User: The target is a class I SAM-dependent methyltransferase from Hyphomicrobiales.

Target sequence: MGLTDFAGLHILEIGPLEAAHTYRLEQMGAASVTCVEASAEAWLKCLVVKELLGLNRSKFLLGDAMGFLEAELRRFDVVFCSGVLYHMSDPIRLIRAIAGASDRCFVWTHVYHPDRHPVPFEASSVEREGVTFDYWTHRYGSKEALHWGGIDPTAAWLTKEDVLRAFSACGLSAVNFIEDQANHPNGPAIMFTASRP

Starting nanobody, numbered sequentially like the target: DVQLQESGGGSVQAGGSLTLSCTASGLMYFLYSMGWYRQAPGKERELIATITSRGSTKYKDSVQGRFIITRDNTGDNTKSTVTLQMNRLKPEDTAVYYCNTHNHLFNRDTWGQGTRVTVSS

Predicted complex (target, then binder):
């Protein structure tokens, strides 16, 4: 019964992380799951899981999620973006790309909070989608940068408010907020869904 | 669709306790909140308590402190059981109680059959 929640749907999963959610999406009836992973190490783990669990409706692509989305003309019924946004040097560009690919998404991300930040951040203002946002940028060590597949070892975190403003500015303004994890061990995080009204 | 299995209703004297249980199968647990609603005769169905996959709870003011909702996710997260412990029951708690799941991605609610709770004075 719950195994039909995704029946017939075409799903994009950005950063599939060991394919645990990918397995569940197939079990719940997804017609296809396209997964884009920037880390070669994580991607190889996904391929092992695909073989062990027989994930025949899932495809795991090694690559830059931004480049994939900007080149991809196909739309998806749902985009899953869990654990990715806070690793991006330009998170709002990714949000725009997600909104161009689907009318509905699930998001989990760390957010910047002035009282709880796990690393030093540098602030800057950017204008995207006609709106001003604050980027809270930090630099990875060289090993972390290689793991996340980026050539620029920086990531910009957004406040909770700016994450939601960015999705709204990109057209995914109908938000179902699931959880605020203010005390997450690796820094504050939020979980929500966003859709086009 | 999610399948819901409810149990635990019945009759009790005022001041007594009852425990309601509901098991949902087929979940990607983090997408779903679970909860309990009730409907007294001639009244609209009202939310009593909800619990997220991570254990965050919310209660209607009239039951806060008397009712306790808990949730256990089992079977590699394909089953979730929600329990409503109802203490110090009052005659105004008499109603049909419904288990609910809410899918946050599609805004879809699934309802149990309902189980009757009767509190005698």
């Amino acid at each position: 019964m719950g195994l039909t929640d995704f029946a017939g749907l075409h799903i994009l999963e950005i950063g599939p992380l060991e394919a645990a959610h990918t397995y569940r999406l197939e079990q719940m009836g997804a017609a296809s799951v396209t997964c884009v992973e920037a880390s070669a190490e994580a991607w190889l783990k996904c391929l092992v899981v695909k073989e062990l669990l027989g994930l025949n409706r899932s495809k795991f692509l090694l690559g830059d999620a931004m480049g994939f989305l900007e080149a991809e003309l196909r739309r998806f019924d749902v985009v899953f973006c869990s654990g990715v946004l806070y690793h991006m040097s330009d998170p709002i560009r990714l949000i725009r790309a997600i909104a161009g690919a689907s009318d509905r998404c699930f998001v989990w991300t760390h957010v910047y909070h002035p009282d709880r930040h796990p690393v030093p951040f540098e602030a800057s203002s950017v204008e995207r989608e006609g709106v001003t946002f604050d980027y809270w940028t930090h630099r990875y060590g060289s090993k972390e940068a290689l793991h996340w597949g980026g050539i620029d070892p920086t990531a910009a975190w957004l406040t909770k408010e700016d994450v939601l403003r960015a999705f709204s500015a990109c057209g995914l303004s109908a938000v179902n907020f699931i959880e605020d994890q203010a005390n997450h061990p690796n820094g504050p995080a939020i979980m929500f869904t966003a859709s086009r009204p | 669709d999610v399948q819901l299995q409810e149990s635990g209703g019945g009759s009790v004297q005022a001041g007594g306790s009852l425990t309601l249980s509901c098991t949902a199968s087929g979940l990607m647990y983090f997408l779903y909140s679970m909860g309990w609603y009730r409907q007294a005769p001639g009244k609209e169905r009202e939310l009593i308590a909800t619990i997220t996959s991570r254990g965050s709870t919310k209660y209607k003011d009239s039951v806060q402190g008397r009712f306790i909702i808990t949730r256990d996710n089992t079977g590699d997260n394909t089953k979730s059981t929600v329990t409503l412990q109802m203490n110090r029951l009052k005659p105004e708690d008499t109603a049909v109680y419904y288990c609910n799941t809410h899918n946050h991605l599609f805004n879809r609610d699934t309802w149990g059959q309902g189980t009757r709770v009767t509190v005698s004075s």

Model: The structures and outcomes discussed here come from computation, so they are plausible predictions that remain unverified by measurement.

User: What do Y32N and S56Y do to the nanobody?

Model: Predicted affinity is lower. Y32 in CDR1 hydrogen-bonds to target D5, whereas the shorter asparagine finds no steady partner. In CDR2, S56Y trades a hydrogen bond to target E179 for packing against it. Either lost bond could matter, and the starting design remains the current lead.

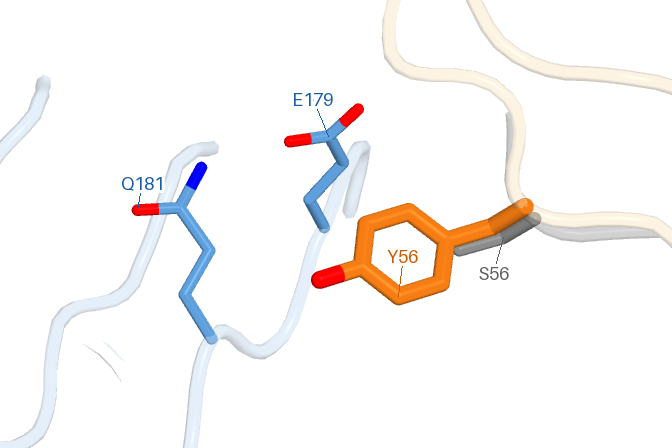
S56Y near target E179 and Q181, with the old side chain gray, the new one orange and target residues blue. Only one of the repeated predictions is pictured each time, with dashes for its possible hydrogen bonds; the discussion ignores those that don't recur across predictions.

User: How about Y32K with L105Y?

Model: This variant is predicted to bind much more weakly, and it cannot be placed reliably on the target. In the current lead, Y32 bonds to target D5, while L105 in CDR3 nestles among target F6, V78, F80, R104 and T193. Tyrosine may be too bulky there, though the lysine could also be responsible.

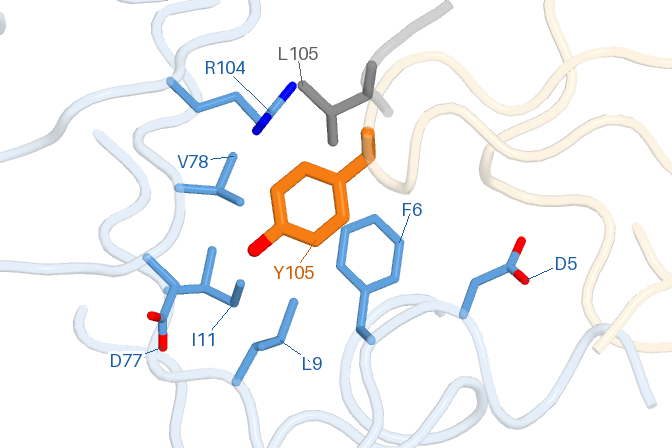
L105Y overlaid on the earlier pose, near target F6, V78 and R104.

User: And L31I together with H104V?

Model: The pair lowers predicted affinity and leaves the binding mode uncertain. Binder L31 normally rests against target F6 and F106, and binder H104 lies on target I178, with backbone hydrogen bonds to N176 and T193. Both replacements branch close to the backbone, which might disturb how the loops sit.

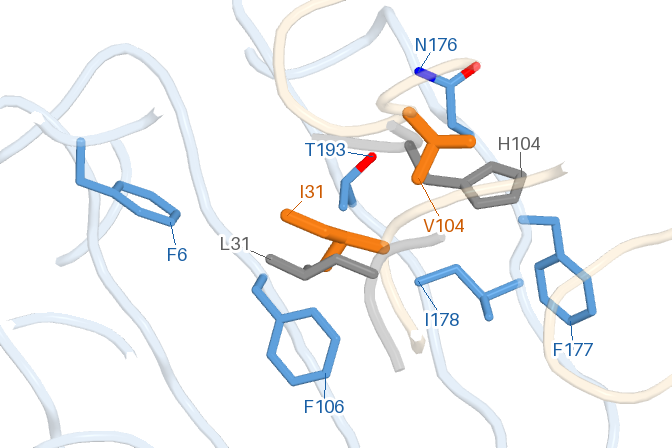
H104V and L31I with target F6, F106, N176, I178 and T193.

User: What happens with R108F alone?

Model: Weaker binding is predicted, with no dependable pose. R108 in CDR3 forms a salt bridge with target D5. Phenylalanine cannot offer that charge pairing, which probably explains the loss.

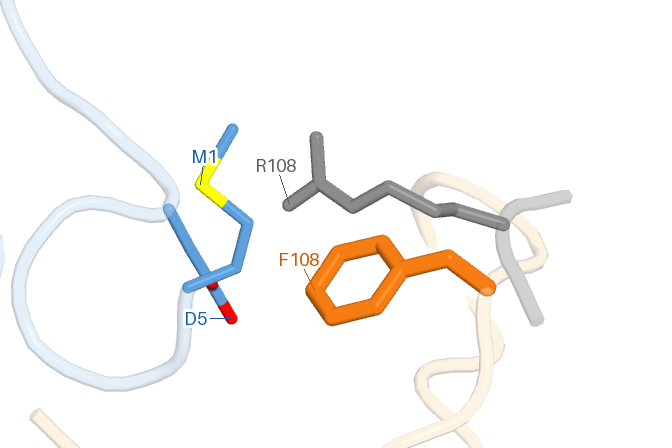
R108F near target M1 and D5.

User: What about G26V?

Model: Predicted affinity is higher, so this becomes the current lead. G26 in CDR1 only grazes target G2, L3 and M28. Valine packs against target M1, and the neighbouring binder L27 gains contact with target L3 and M28. The added nonpolar surface seems to suit the target's N-terminal region.

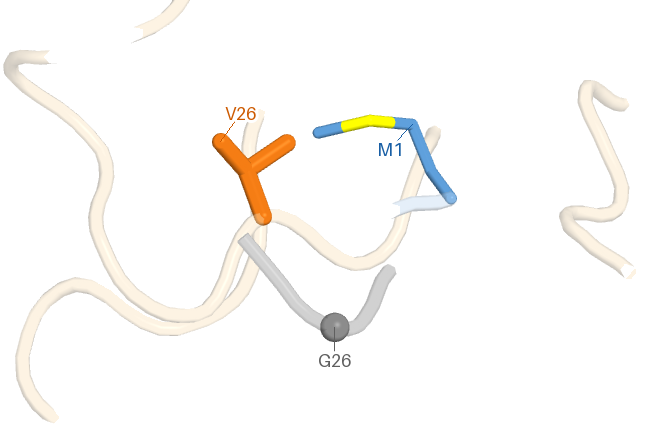
G26V beside target M1, with the old binder overlaid on the new pose.

User: How does F106Y fare in the binder's CDR3?

Model: It is predicted to bind far more weakly. The phenylalanine packs among target F6, L9, V78 and R104. Tyrosine gains a hydrogen bond to the backbone of target D5 but loses L9 and V78, while binder L31 loses target F6. This largely hydrophobic site appears to accommodate a polar group poorly.

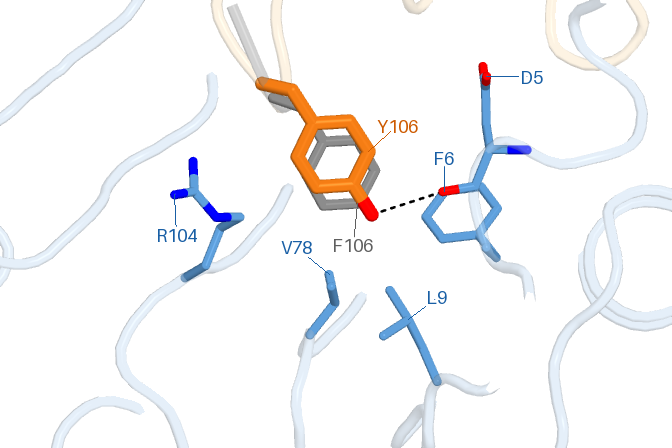
F106Y among target D5, F6, L9, V78 and R104.

User: What if the binder takes M28I and N103D?

Model: Predicted affinity drops sharply, and no trustworthy pose emerges. In the current lead, binder M28 lies against target H21, R24, L25, M28 and F80, and binder N103 hydrogen-bonds to target D5. Isoleucine could fit less well, or aspartate could repel D5; this variant cannot separate the two.

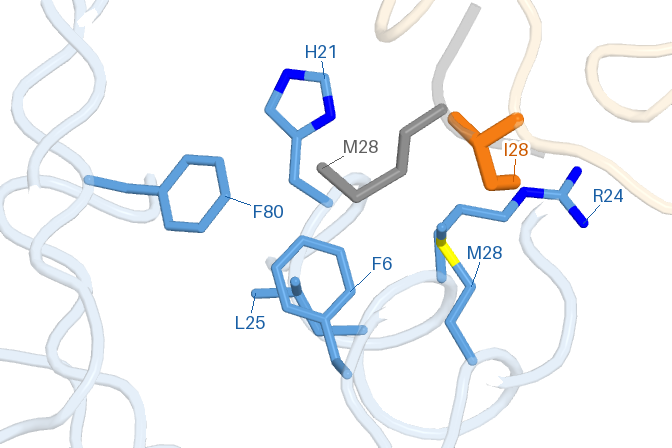
M28I overlaid on the earlier pose, near target H21, R24, L25, M28 and F80.

User: And F106H on the binder?

Model: Much weaker binding is predicted, without a reliable placement. Histidine is smaller and more polar than the phenylalanine that sits against target F6, L9 and V78. Together with the tyrosine result, this suggests the site prefers a wholly nonpolar ring.

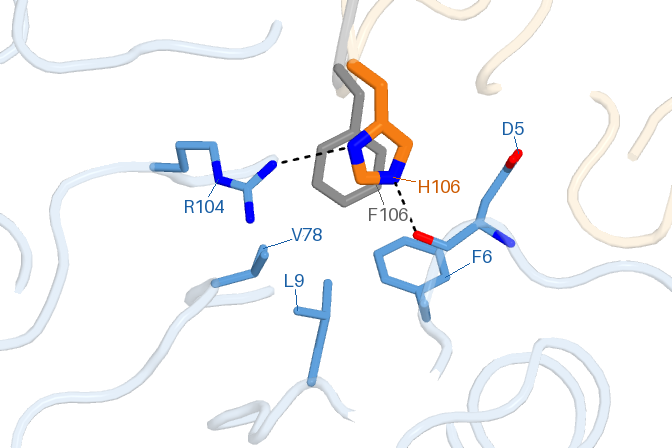
F106H with target F6, L9, V78 and R104.

User: What comes of M28L with R54G?

Model: The variant is predicted to bind more tightly and becomes the current lead, keeping G26V. Leucine retains the methionine's partners and adds target F6, while binder L27 and F30 gain packing on target R24 and F80, respectively. In CDR2, glycine gives up most of the arginine's contact with target E179. Better CDR1 packing is a plausible cause, although neither mutation is tested alone.

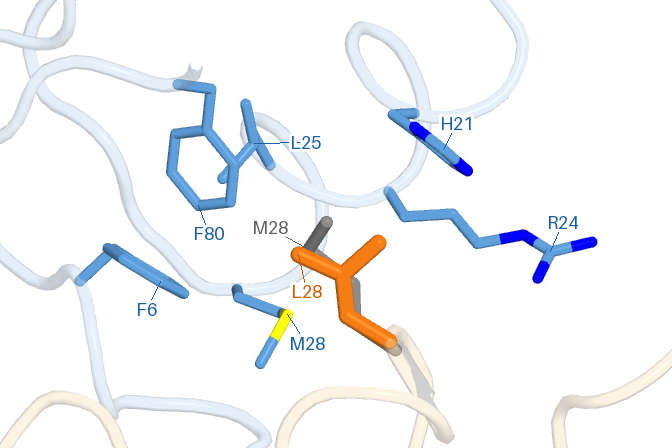
M28L against target F6, H21, R24, L25, M28 and F80.

User: How do L105R and R108G work out?

Model: Predicted affinity is far lower, and the pose is unresolved. L105R puts a positive charge where leucine touches target F6, V78, T193 and the likewise positive R104. R108G removes the salt bridge to target D5. Both changes could contribute.

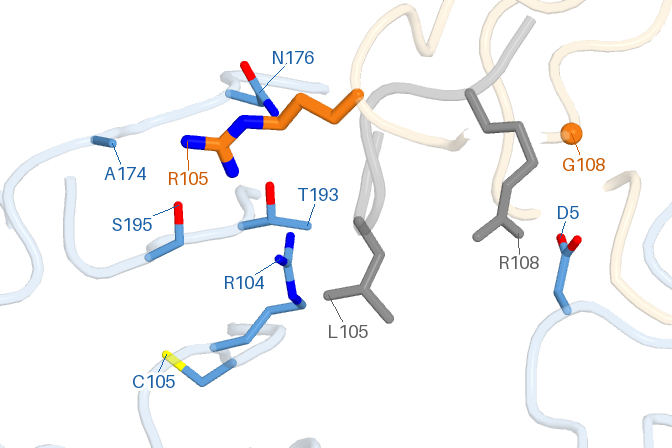
L105R and R108G overlaid on the earlier pose, near target D5, R104 and T193.

User: What about two arginines in CDR2, S53R and G55R?

Model: The variant is predicted to bind more weakly. Originally, S53 just brushes target I178 and M191, and G55 brushes E179. R53 forms a salt bridge with E179, but R55 has no lasting contact, and binder T52 and S56 lose their hydrogen bonds to that glutamate. The new charge pair apparently fails to compensate.

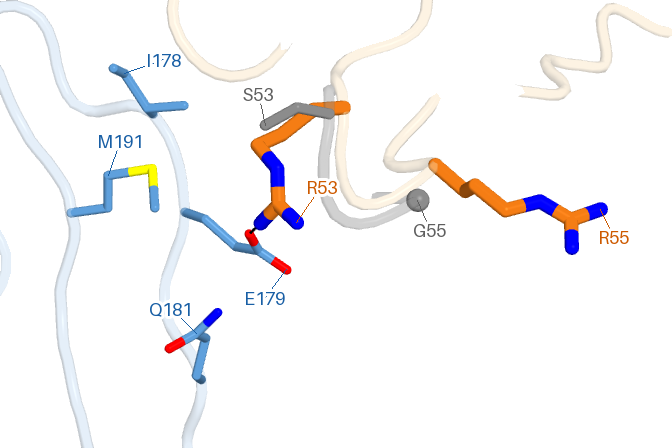
S53R and G55R near target I178, E179 and M191.

User: And Y32E combined with G54H?

Model: There is a large fall in predicted affinity. Glutamate replaces the tyrosine's hydrogen bond to target D5 with a nearby like charge. H54 bonds to target E179 and packs on E179 and M191, where glycine does little, but the pose moves and binder L27 loses target L3 and R24. Repulsion from D5 is a likely contributor.

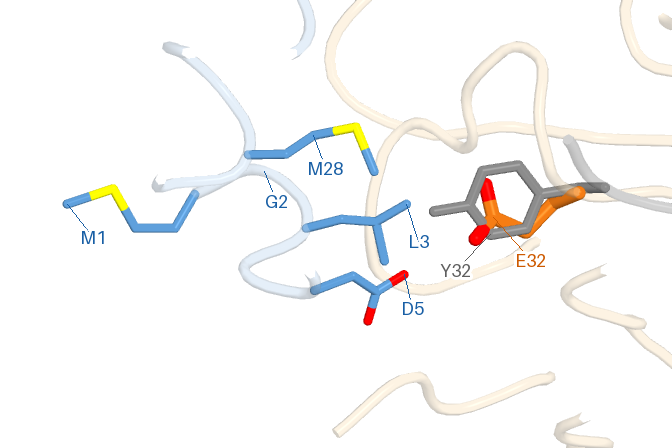
Y32E near target M1, L3 and D5.

User: What does N103D do by itself?

Model: Predicted affinity is much lower, with no convincing pose. The binder's asparagine can donate a hydrogen bond to target D5, whereas aspartate is nearly the same shape but negative and unable to donate. Charge is therefore the probable problem. This mutation might also account for the earlier loss with M28I, leaving that isoleucine's effect unknown.

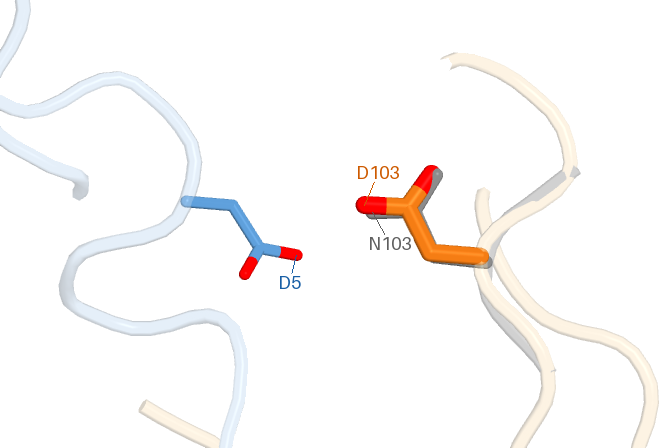
N103D overlaid on the earlier pose, beside target D5.

User: How about L31Y with N107Q?

Model: Tighter binding is predicted, making this the current lead. Binder L31 packs against target F6, F80 and F106; tyrosine keeps F6 and both packs on and hydrogen-bonds to D5. In CDR3, N107Q switches a hydrogen bond from target N176 to R104.

The pose also shifts: binder V26 packs on target G2 and L3, and Y29 bonds to target H21, while L27 loses L3 and R24. The gain may come from either mutation or from the rearrangement they bring together.

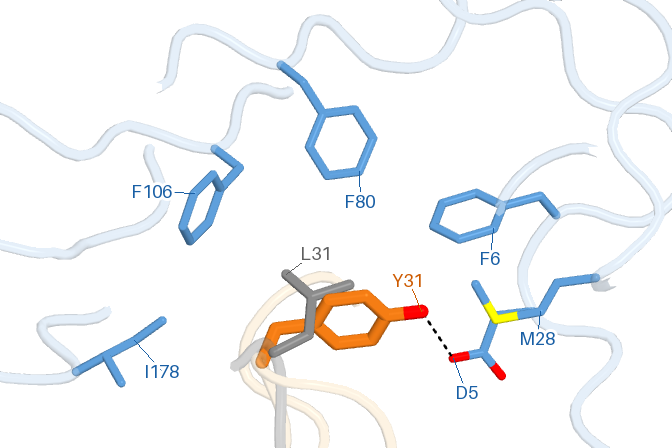
L31Y near target D5, F6, F80 and F106.

User: What if that position then changes again, with Y31D?

Model: The result is predicted to bind far more weakly. Aspartate loses the tyrosine's contacts with target D5 and F6 and sits against target F80 and F106, probably a poor setting for a charge. The pose moves, undoing the contacts that binder V26 and Y29 have just gained.

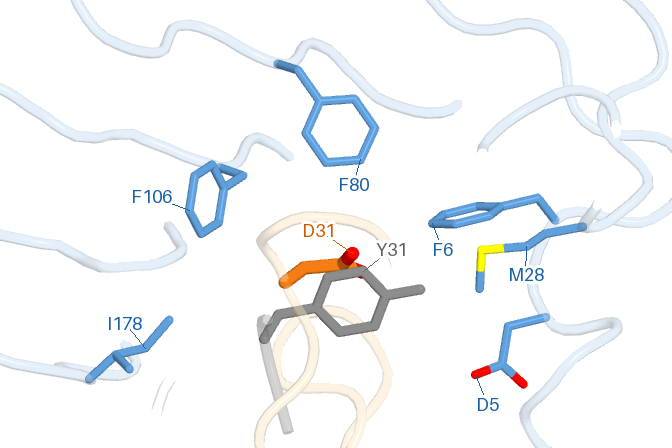
Y31D with target D5, F6, F80 and F106.

User: And Y29N with H104N?

Model: Predicted affinity is lower, so the current lead stands. Binder Y29 bonds to target H21 and packs on R24 and M28, whereas asparagine scarcely reaches R24. N104 keeps the histidine's contacts with target I178 and T193 but loses N176, as does binder H102. Both smaller side chains seem to leave useful surface unengaged.

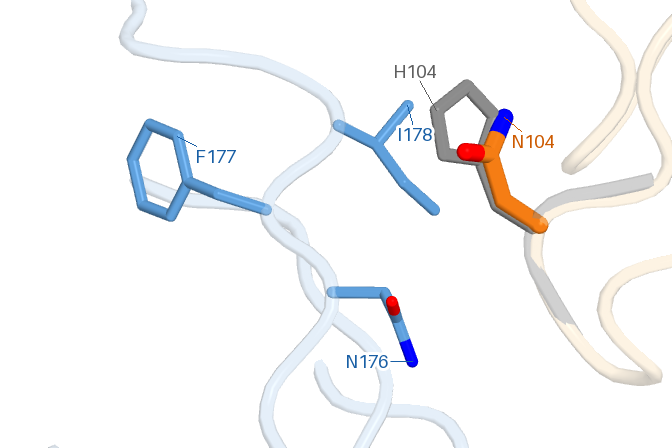
H104N beside target N176, F177 and I178.

User: Which design is best overall?

Model: The one carrying G26V, M28L, L31Y, R54G and N107Q. It is predicted to bind much more tightly than the starting nanobody, and its interface is modelled with confidence.

Final sequence: DVQLQESGGGSVQAGGSLTLSCTASVLLYFYYSMGWYRQAPGKERELIATITSGGSTKYKDSVQGRFIITRDNTGDNTKSTVTLQMNRLKPEDTAVYYCNTHNHLFQRDTWGQGTRVTVSS

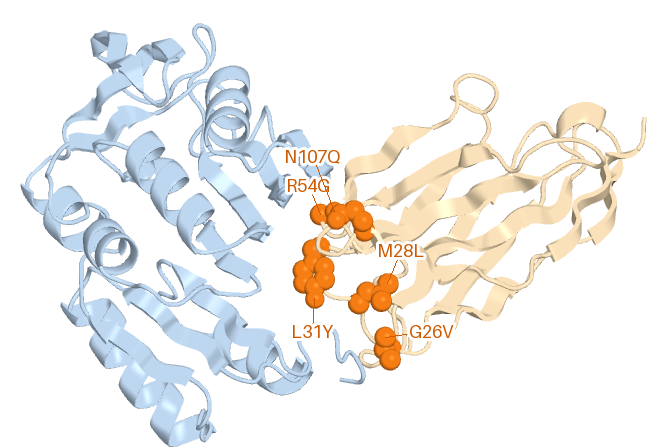
The final complex, with the target pale blue, the binder pale orange and side chains that differ from the start as orange spheres.

User: What does this target want from a binder?

Model: The predictions favor a hydrophobic core with hydrogen bonds around it. In CDR3, binder L105 and F106 cover the patch formed by target F6, L9, V78 and R104. Phenylalanine is preferred at 106 over more polar rings, and leucine looks safest at 105, though its replacements appear only in pairs. In CDR1, F30 packs on target H21, F80 and F106, valine at 26 suits the target's N-terminus, and Y29 reaches H21. Leucine at 28 belongs to an improved pair but has no clear contact in the final pose.

Target D5 favors hydrogen-bond donors, supplied by binder Y31, Y32 and N103. Arginine at 108 also seems worth keeping, although its salt bridge is not evident in the final pose. At the edges, the predictions favor H102 and H104 against target N176, Q107 against target R104, and small polar T52 and S56 beside target E179.

They argue against acidic residues at binder positions 31, 32 and 103, polar groups at 106, and crowding CDR2 with arginines. A new hydrogen bond or salt bridge offers little predicted benefit when it displaces contacts already in place.